Engineer: The target is a gene transfer agent family protein from Hyphomicrobiales.

Target sequence: MARGETTFDWADGEYTFALPLGQVEELQEKVGCGPYSLLRRLQDGTWQQSDIRETLRLGLIGGGQVKPVEAMRLVRAYVDERPLLENVPAATAVILAALVTPENEPQPGGGEAEEATTESPSPTSEASPPPSV

Starting nanobody, numbered sequentially along the chain: QVQLVESGGGLVQAGGSLRLSCAASGSVSDIDRMGWYRQAPGKQRELVATILAGLIKEYADSVKGRFTISRDNAKNTVYLQMNSLKPEDTAVYYCRHDDVLSPRGDEYWGQGTQVTVSS

In silico complex, binder last:
Amino acid sequence: MARGETTFDWADGEYTFALPLGQVEELQEKVGCGPYSLLRRLQDGTWQQSDIRETLRLGLIGGGQVKPVEAMRLVRAYVDERPLLENVPAATAVILAALVTPENEPQPGGGEAEEATTESPSPTSEASPPPSV
Amino acid sequence: QVQLVESGGGLVQAGGSLRLSCAASGSVSDIDRMGWYRQAPGKQRELVATILAGLIKEYADSVKGRFTISRDNAKNTVYLQMNSLKPEDTAVYYCRHDDVLSPRGDEYWGQGTQVTVSS
Repeated sequence: MARGETTFDWADGEYTFALPLGQVEELQEKVGCGPYSLLRRLQDGTWQQSDIRETLRLGLIGGGQVKPVEAMRLVRAYVDERPLLENVPAATAVILAALVTPENEPQPGGGEAEEATTESPSPTSEASPPPSV
Repeated sequence: QVQLVESGGGLVQAGGSLRLSCAASGSVSDIDRMGWYRQAPGKQRELVATILAGLIKEYADSVKGRFTISRDNAKNTVYLQMNSLKPEDTAVYYCRHDDVLSPRGDEYWGQGTQVTVSS
């Protein structure tokens, strides 16, 4: 899963959500606060309807698989016409995915997690310049 | 602080199914990350599946399509549905909890439950 992307069953199928910078900037304008404050609104119950709807709408667009017109159709059908609490968990997950590093669990001995996404993490000084070769 | 209790392990034939449960208690939140890891004899502990905020799921490639992670927030319980089990799935399965917003990265582990898949 790419950083900031998340995919889960929502509405009538499986959708990918993401909030790249352009979508975050528009979201902040629409809801009047930054993404961490928005997360807190969703958690403490002080959210507005637009906090939920715009998070999901812009998340769909930012996920890259849903065009803006279709994103609007989906949120009209599955957010605006549904009980509001139904979509709080989905909106929370979208914001949290944008705020939190994807799970990269330590890999056994292979050095493939965050510490070793390359074939030679640091035993040969490959972190920056070519080392002893 | 968080306490995790796994259950549901056992002996099953290849091709069979098991469902593991991990009941969490203590300072748990709906937005925490929970997951399953496993360790076979003589091997390193490896990731199996995680769930974040009850919806964001990740799986190891070796279990995609066969295992499903889910969470019941009302019970603070995470499940691992294991279908089409293979002998190579034999391991001790451990539940893990991580507070993803904590700057200190507090994490907790259960004591594990044995899964044995006979051929």

Analyst: All structures and binding effects discussed here are predictions, not experimental measurements.

Engineer: What does I56K+V100Y do to the binder?

Analyst: It is predicted to diminish binding. Binder I56 in CDR2 rests against target T6, A93 and A97, while binder V100 in CDR3 meets the target's own V100. Lysine may suit that largely nonpolar patch poorly, but the variant has no reliable placement, and either change could be responsible.

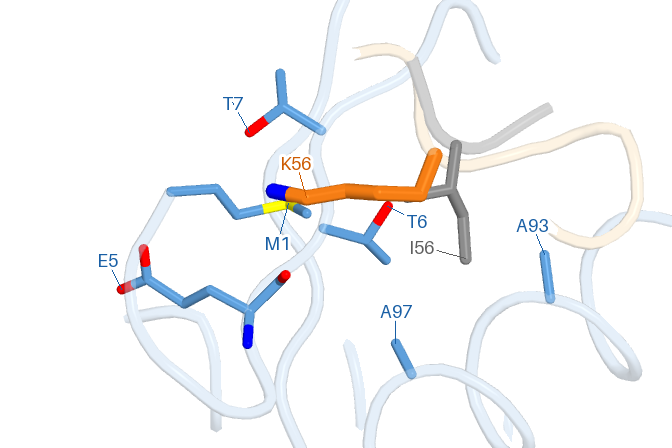
I56K overlaid on the earlier pose near target T6, A93 and A97, with the old side chain gray, the new one orange and target residues blue. Throughout, dashed lines are the polar contacts of just the one model drawn; the text goes by what most predictions agree on, which may be fewer bonds.

Engineer: How about A53G+R104S?

Analyst: That gives a large predicted gain and becomes the best design so far. Binder A53 touched target A93, whereas glycine only grazes target L96. The binder shifts, and its I56 now reaches L96 too. Losing the methyl group may let CDR2 settle more snugly, though R104S could contribute despite making no lasting contact before or after.

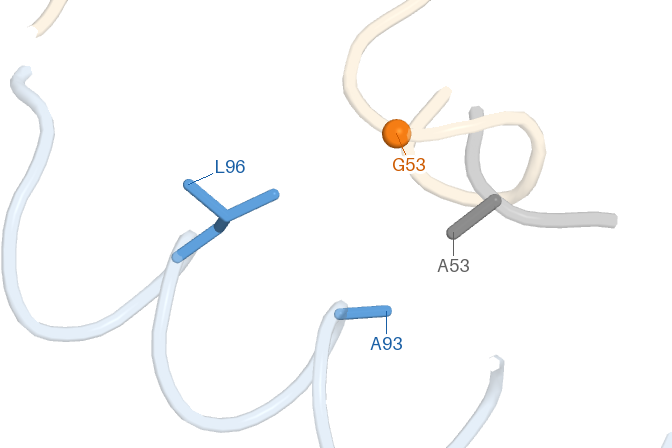
A53G beside target A93 and L96.

Engineer: Building on that, what about R33V+E58F?

Analyst: It is predicted to destabilize the complex severely. Binder R33 forms a salt bridge with target E103 and a hydrogen bond to the backbone of target T101. Binder E58 hydrogen-bonds to the target backbone at E103 and N104. No dependable pose emerges, but neither nonpolar replacement could supply those bonds.

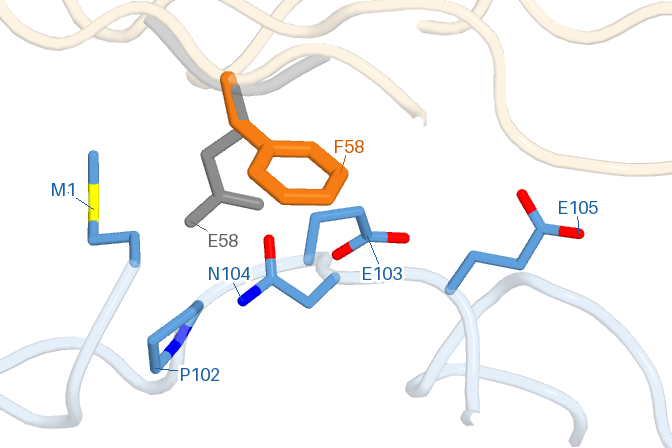
E58F overlaid on the earlier pose near target P102, E103 and N104.

Engineer: And I56L+E107Y?

Analyst: The variant is predicted to bind much worse. Leucine keeps isoleucine's contacts with target T6, A93, L96 and A97, and binder position 107 has no steady partner either way. However, the binder moves and its R96 loses a salt bridge to target E103, which may explain the cost.

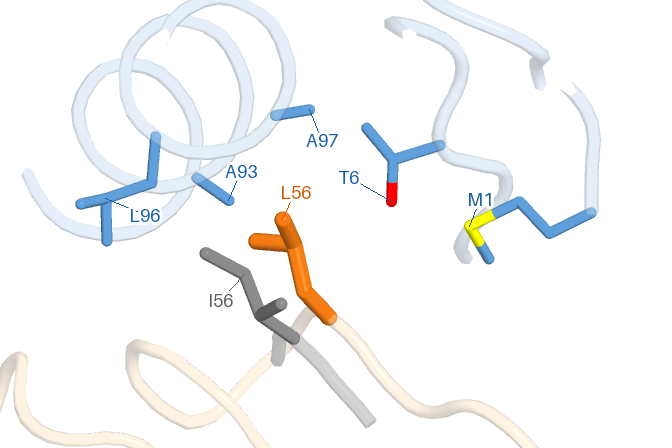
I56L among target T6, A93, L96 and A97.

Engineer: What happens with I31T+E107Q?

Analyst: It is predicted to be neutral and is not carried forward. In CDR1, threonine keeps isoleucine's packing against target Q43 and L96, and adds a hydrogen bond to Q43. This partly polar spot seems to accept either branched side chain. Binder position 107 remains disengaged.

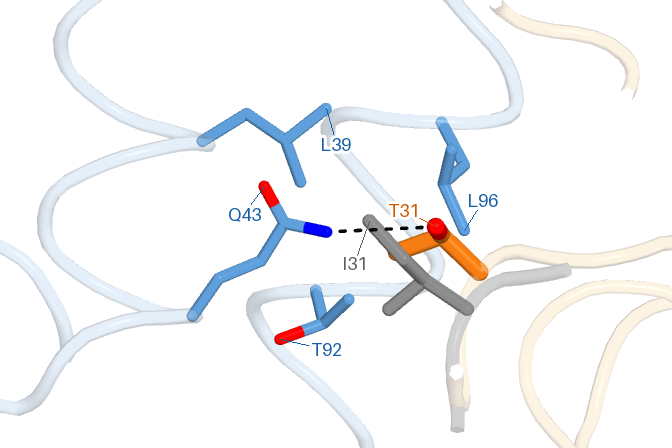
I31T near target Q43 and L96.

Engineer: What about L52F+R96H?

Analyst: A large loss is predicted, with no trustworthy pose. Binder L52 lies against target L96 and V100, where a phenyl ring may be too bulky. Histidine, shorter and mostly uncharged, is also unlikely to reproduce the salt bridge from binder R96 to target E103.

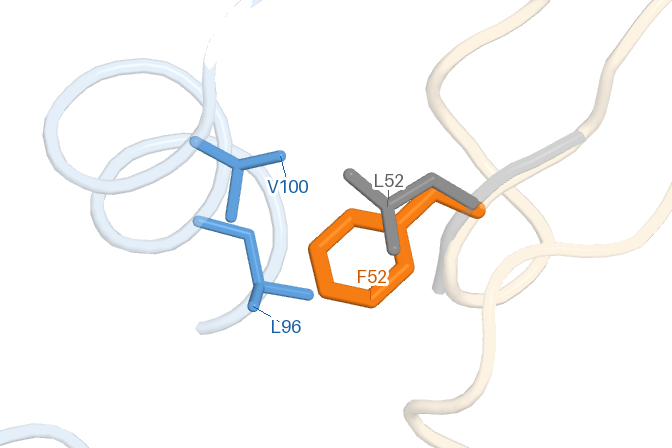
L52F overlaid on the earlier pose beside target L96 and V100.

Engineer: How does D30S+D98K fare?

Analyst: It is predicted to boost binding, so both changes join the best design so far. Binder D98 in CDR3 placed a negative charge near target E103. Lysine makes no steady contact, so relief of repulsion is a plausible reason. Binder position 30 has no lasting contact as either residue, though its contribution cannot be separated.

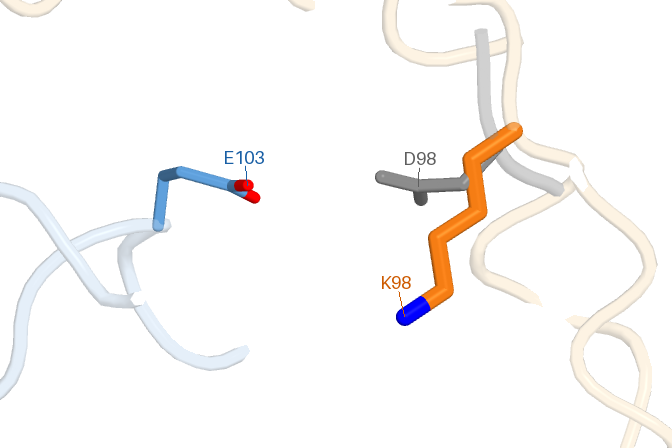
D98K near target E103.

Engineer: From there, what does R33H+Y59F do?

Analyst: It is predicted to be strongly deleterious. Histidine in CDR1 loses arginine's salt bridge to target E103 and its hydrogen bond to target T101, probably for lack of reach and charge. Neither tyrosine nor phenylalanine at binder position 59 engages the target consistently.

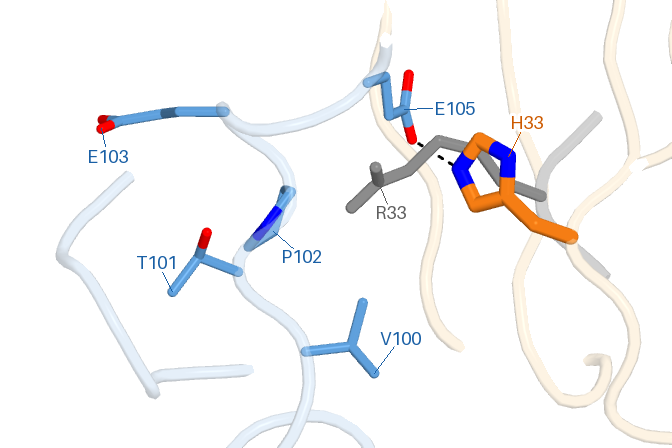
R33H near target T101 and E103.

Engineer: And Y59P+L101N?

Analyst: This pair is predicted to diminish binding sharply, and the variant cannot be placed with confidence. Binder L101 in CDR3 leans on target Y36 and L39, a hydrophobic surface that asparagine probably suits poorly. Binder Y59 has no steady contact, but proline could distort the backbone there.

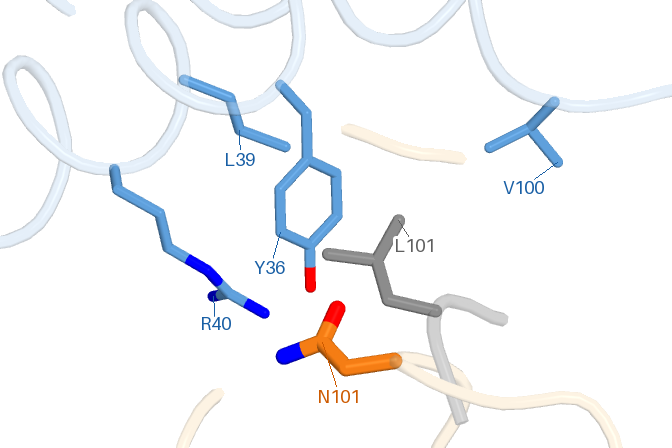
L101N overlaid on the earlier pose near target Y36 and L39.

Engineer: What comes of T50V+R96W?

Analyst: The result is a large predicted loss. Both new side chains touch target E103, but tryptophan cannot replace arginine's salt bridge. As the pose shifts, binder L47 also leaves E103, and binder V100 parts from target V100. Lost charge and added bulk may both matter.

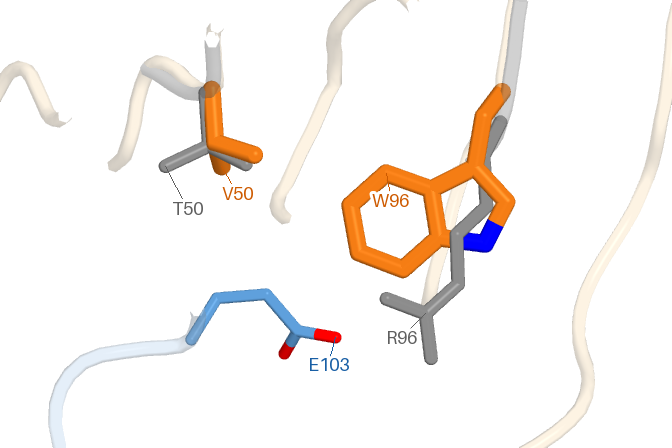
R96W and T50V around target E103.

Engineer: How about Y59Q+R96N?

Analyst: It is predicted to bind worse. Asparagine at binder position 96 loses contact with target E103, while position 59 still has no steady partner. The missing salt bridge is the likelier cause.

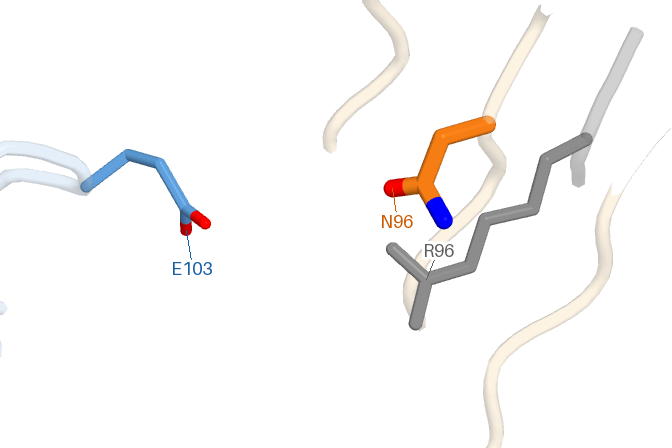
R96N near target E103.

Engineer: What does I31L+L52I do?

Analyst: It is predicted to destabilize the complex greatly. Binder position 31 still meets target L39, Q43 and L96. Isoleucine at binder position 52 keeps target L96 but loses target V100, while binder L101 gains a contact with L96. Both changes only rearrange side-chain branching, suggesting that shape matters beyond hydrophobicity.

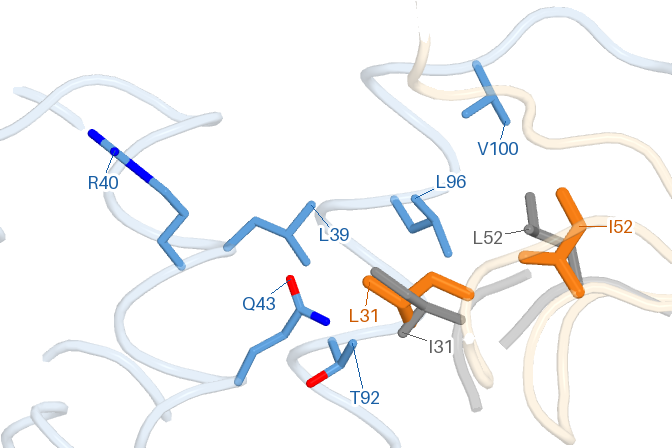
I31L and L52I near target L39, Q43, L96 and V100.

Engineer: And T50A+R96K?

Analyst: That is predicted to be neutral, leaving the best design so far unchanged. Alanine touches target E103 as threonine did, and lysine preserves the salt bridge. This suggests that binder position 96 needs a positive charge with enough reach, which either lysine or arginine can provide.

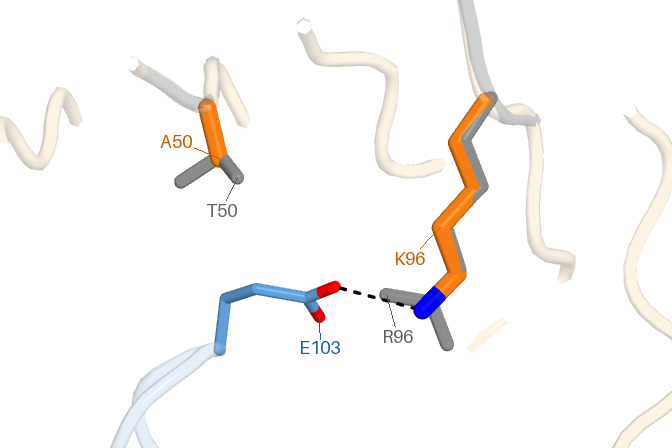
R96K and T50A around target E103, with the old binder overlaid on the new pose.

Engineer: What happens with L55Y+R96N?

Analyst: The variant is predicted to bind far worse. Tyrosine in CDR2 retains leucine's contacts with target F8, P89 and A93 and adds A90, but asparagine again gives up the salt bridge to target E103. The loss exceeds that of Y59Q+R96N, hinting that the larger ring has its own cost.

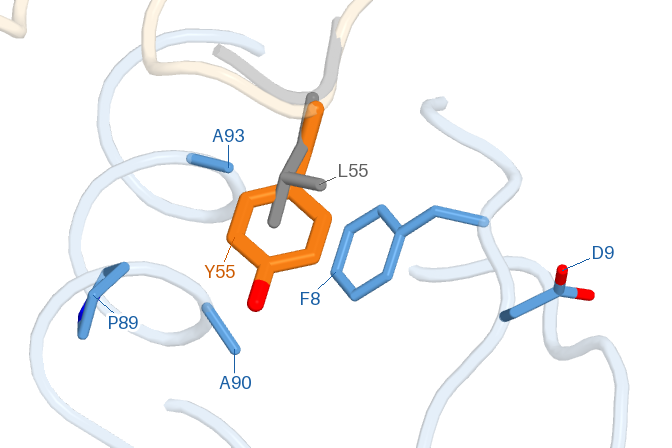
L55Y against target F8, P89, A90 and A93.

Engineer: What about E58N+P103L?

Analyst: It is predicted to be deleterious. Binder E58 touches target M1, P102 and E103 and hydrogen-bonds to the target backbone at E103 and N104. The shorter asparagine keeps none of this, which probably explains the loss, since binder position 103 has no stable contact either way.

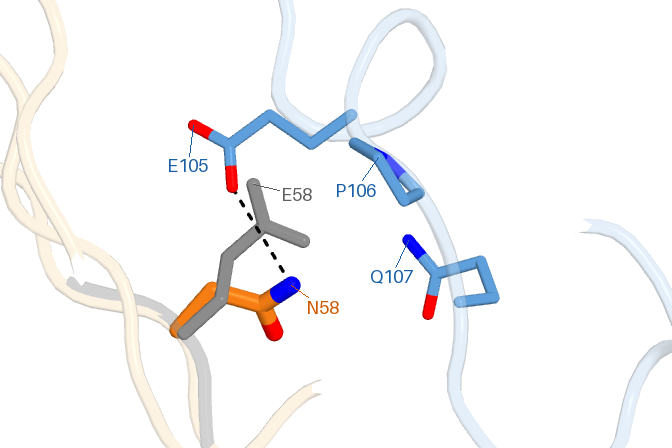
E58N near target E105, P106 and Q107, with the old binder overlaid on the new pose.

Engineer: How does I31A+L52F fare?

Analyst: It brings a heavy predicted loss. Alanine keeps target L96 but no longer reaches L39 or Q43, while phenylalanine keeps target V100 but loses L96. Binder T50 also leaves target E103, and binder E58 loses its bond to target N104. Altered packing seems to unsettle the polar contacts too.

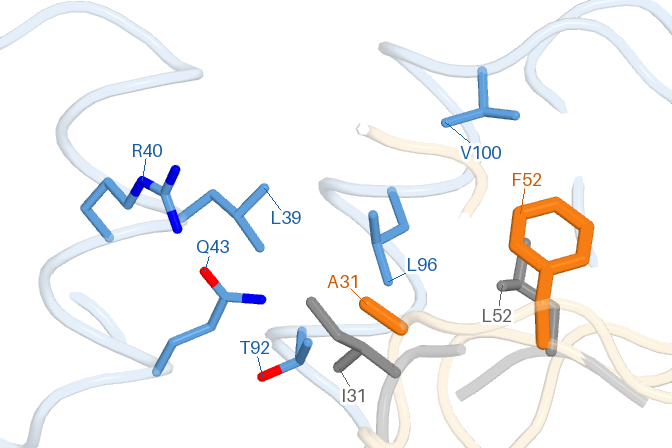
I31A and L52F near target L39, Q43, L96 and V100.

Engineer: And G53R+R96K?

Analyst: It is predicted to diminish binding greatly, leaving no credible pose. Binder G53 just brushes target L96, and arginine may not fit there. Because R96K kept its salt bridge and was tolerated alongside T50A, G53R is the stronger suspect.

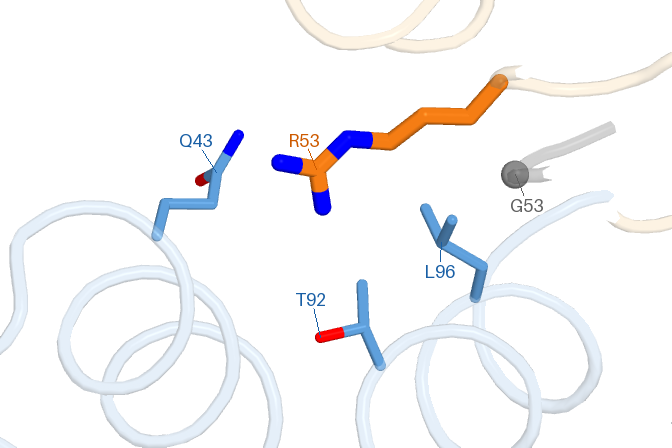
G53R overlaid on the earlier pose near target Q43, T92 and L96.

Engineer: What does L52I+L55I do?

Analyst: It is predicted to be highly deleterious. Binder position 55 still meets target F8, P89 and A93, but position 52 now only skims target L96 and V100. Branching closer to the backbone may keep isoleucine from filling the space that leucine occupied.

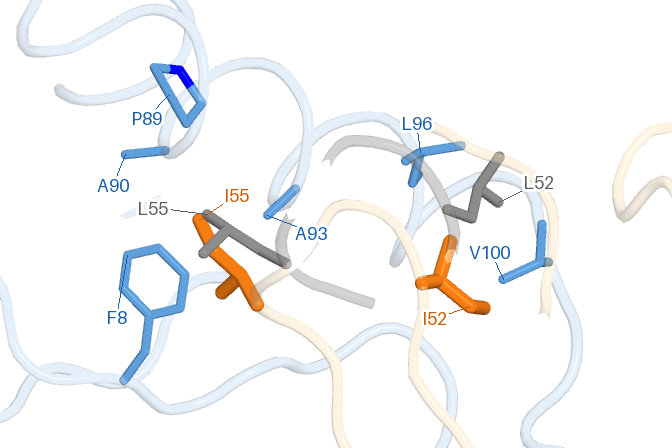
L55I and L52I near target F8, P89, A93, L96 and V100.

Engineer: Which design is best overall?

Analyst: The one carrying D30S+A53G+D98K+R104S. It is predicted to bind far better than the start, with moderate confidence in the modelled interface.

Its sequence: QVQLVESGGGLVQAGGSLRLSCAASGSVSSIDRMGWYRQAPGKQRELVATILGGLIKEYADSVKGRFTISRDNAKNTVYLQMNSLKPEDTAVYYCRHKDVLSPSGDEYWGQGTQVTVSS

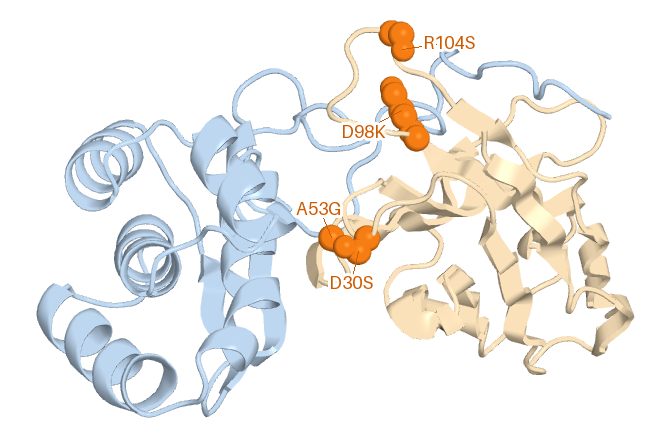
The final complex, with the target pale blue, the binder pale orange and side chains that differ from the start as orange spheres.

Engineer: What does this target want from a binder?

Analyst: The predictions favor long, positively charged side chains around target E103: arginine at binder position 33, and arginine or lysine at 96, with no acidic residue at 98. Binder Y37 adds a hydrogen bond to that glutamate, and binder E58 holds the backbone of the same target loop.

They also favor closely fitted aliphatic packing. Binder L52, L55 and I56 cover the target surface around F8, A93, L96 and V100, and binder L101 meets target Y36 and L39. Binder position 31 accepts isoleucine or threonine, and 53 appears best kept tiny.

The changes to avoid are those that remove a salt bridge, put polar groups on the hydrophobic patches, or add bulk or alter branching in CDR2. Since every variant pairs two changes, these preferences for individual positions remain inferences.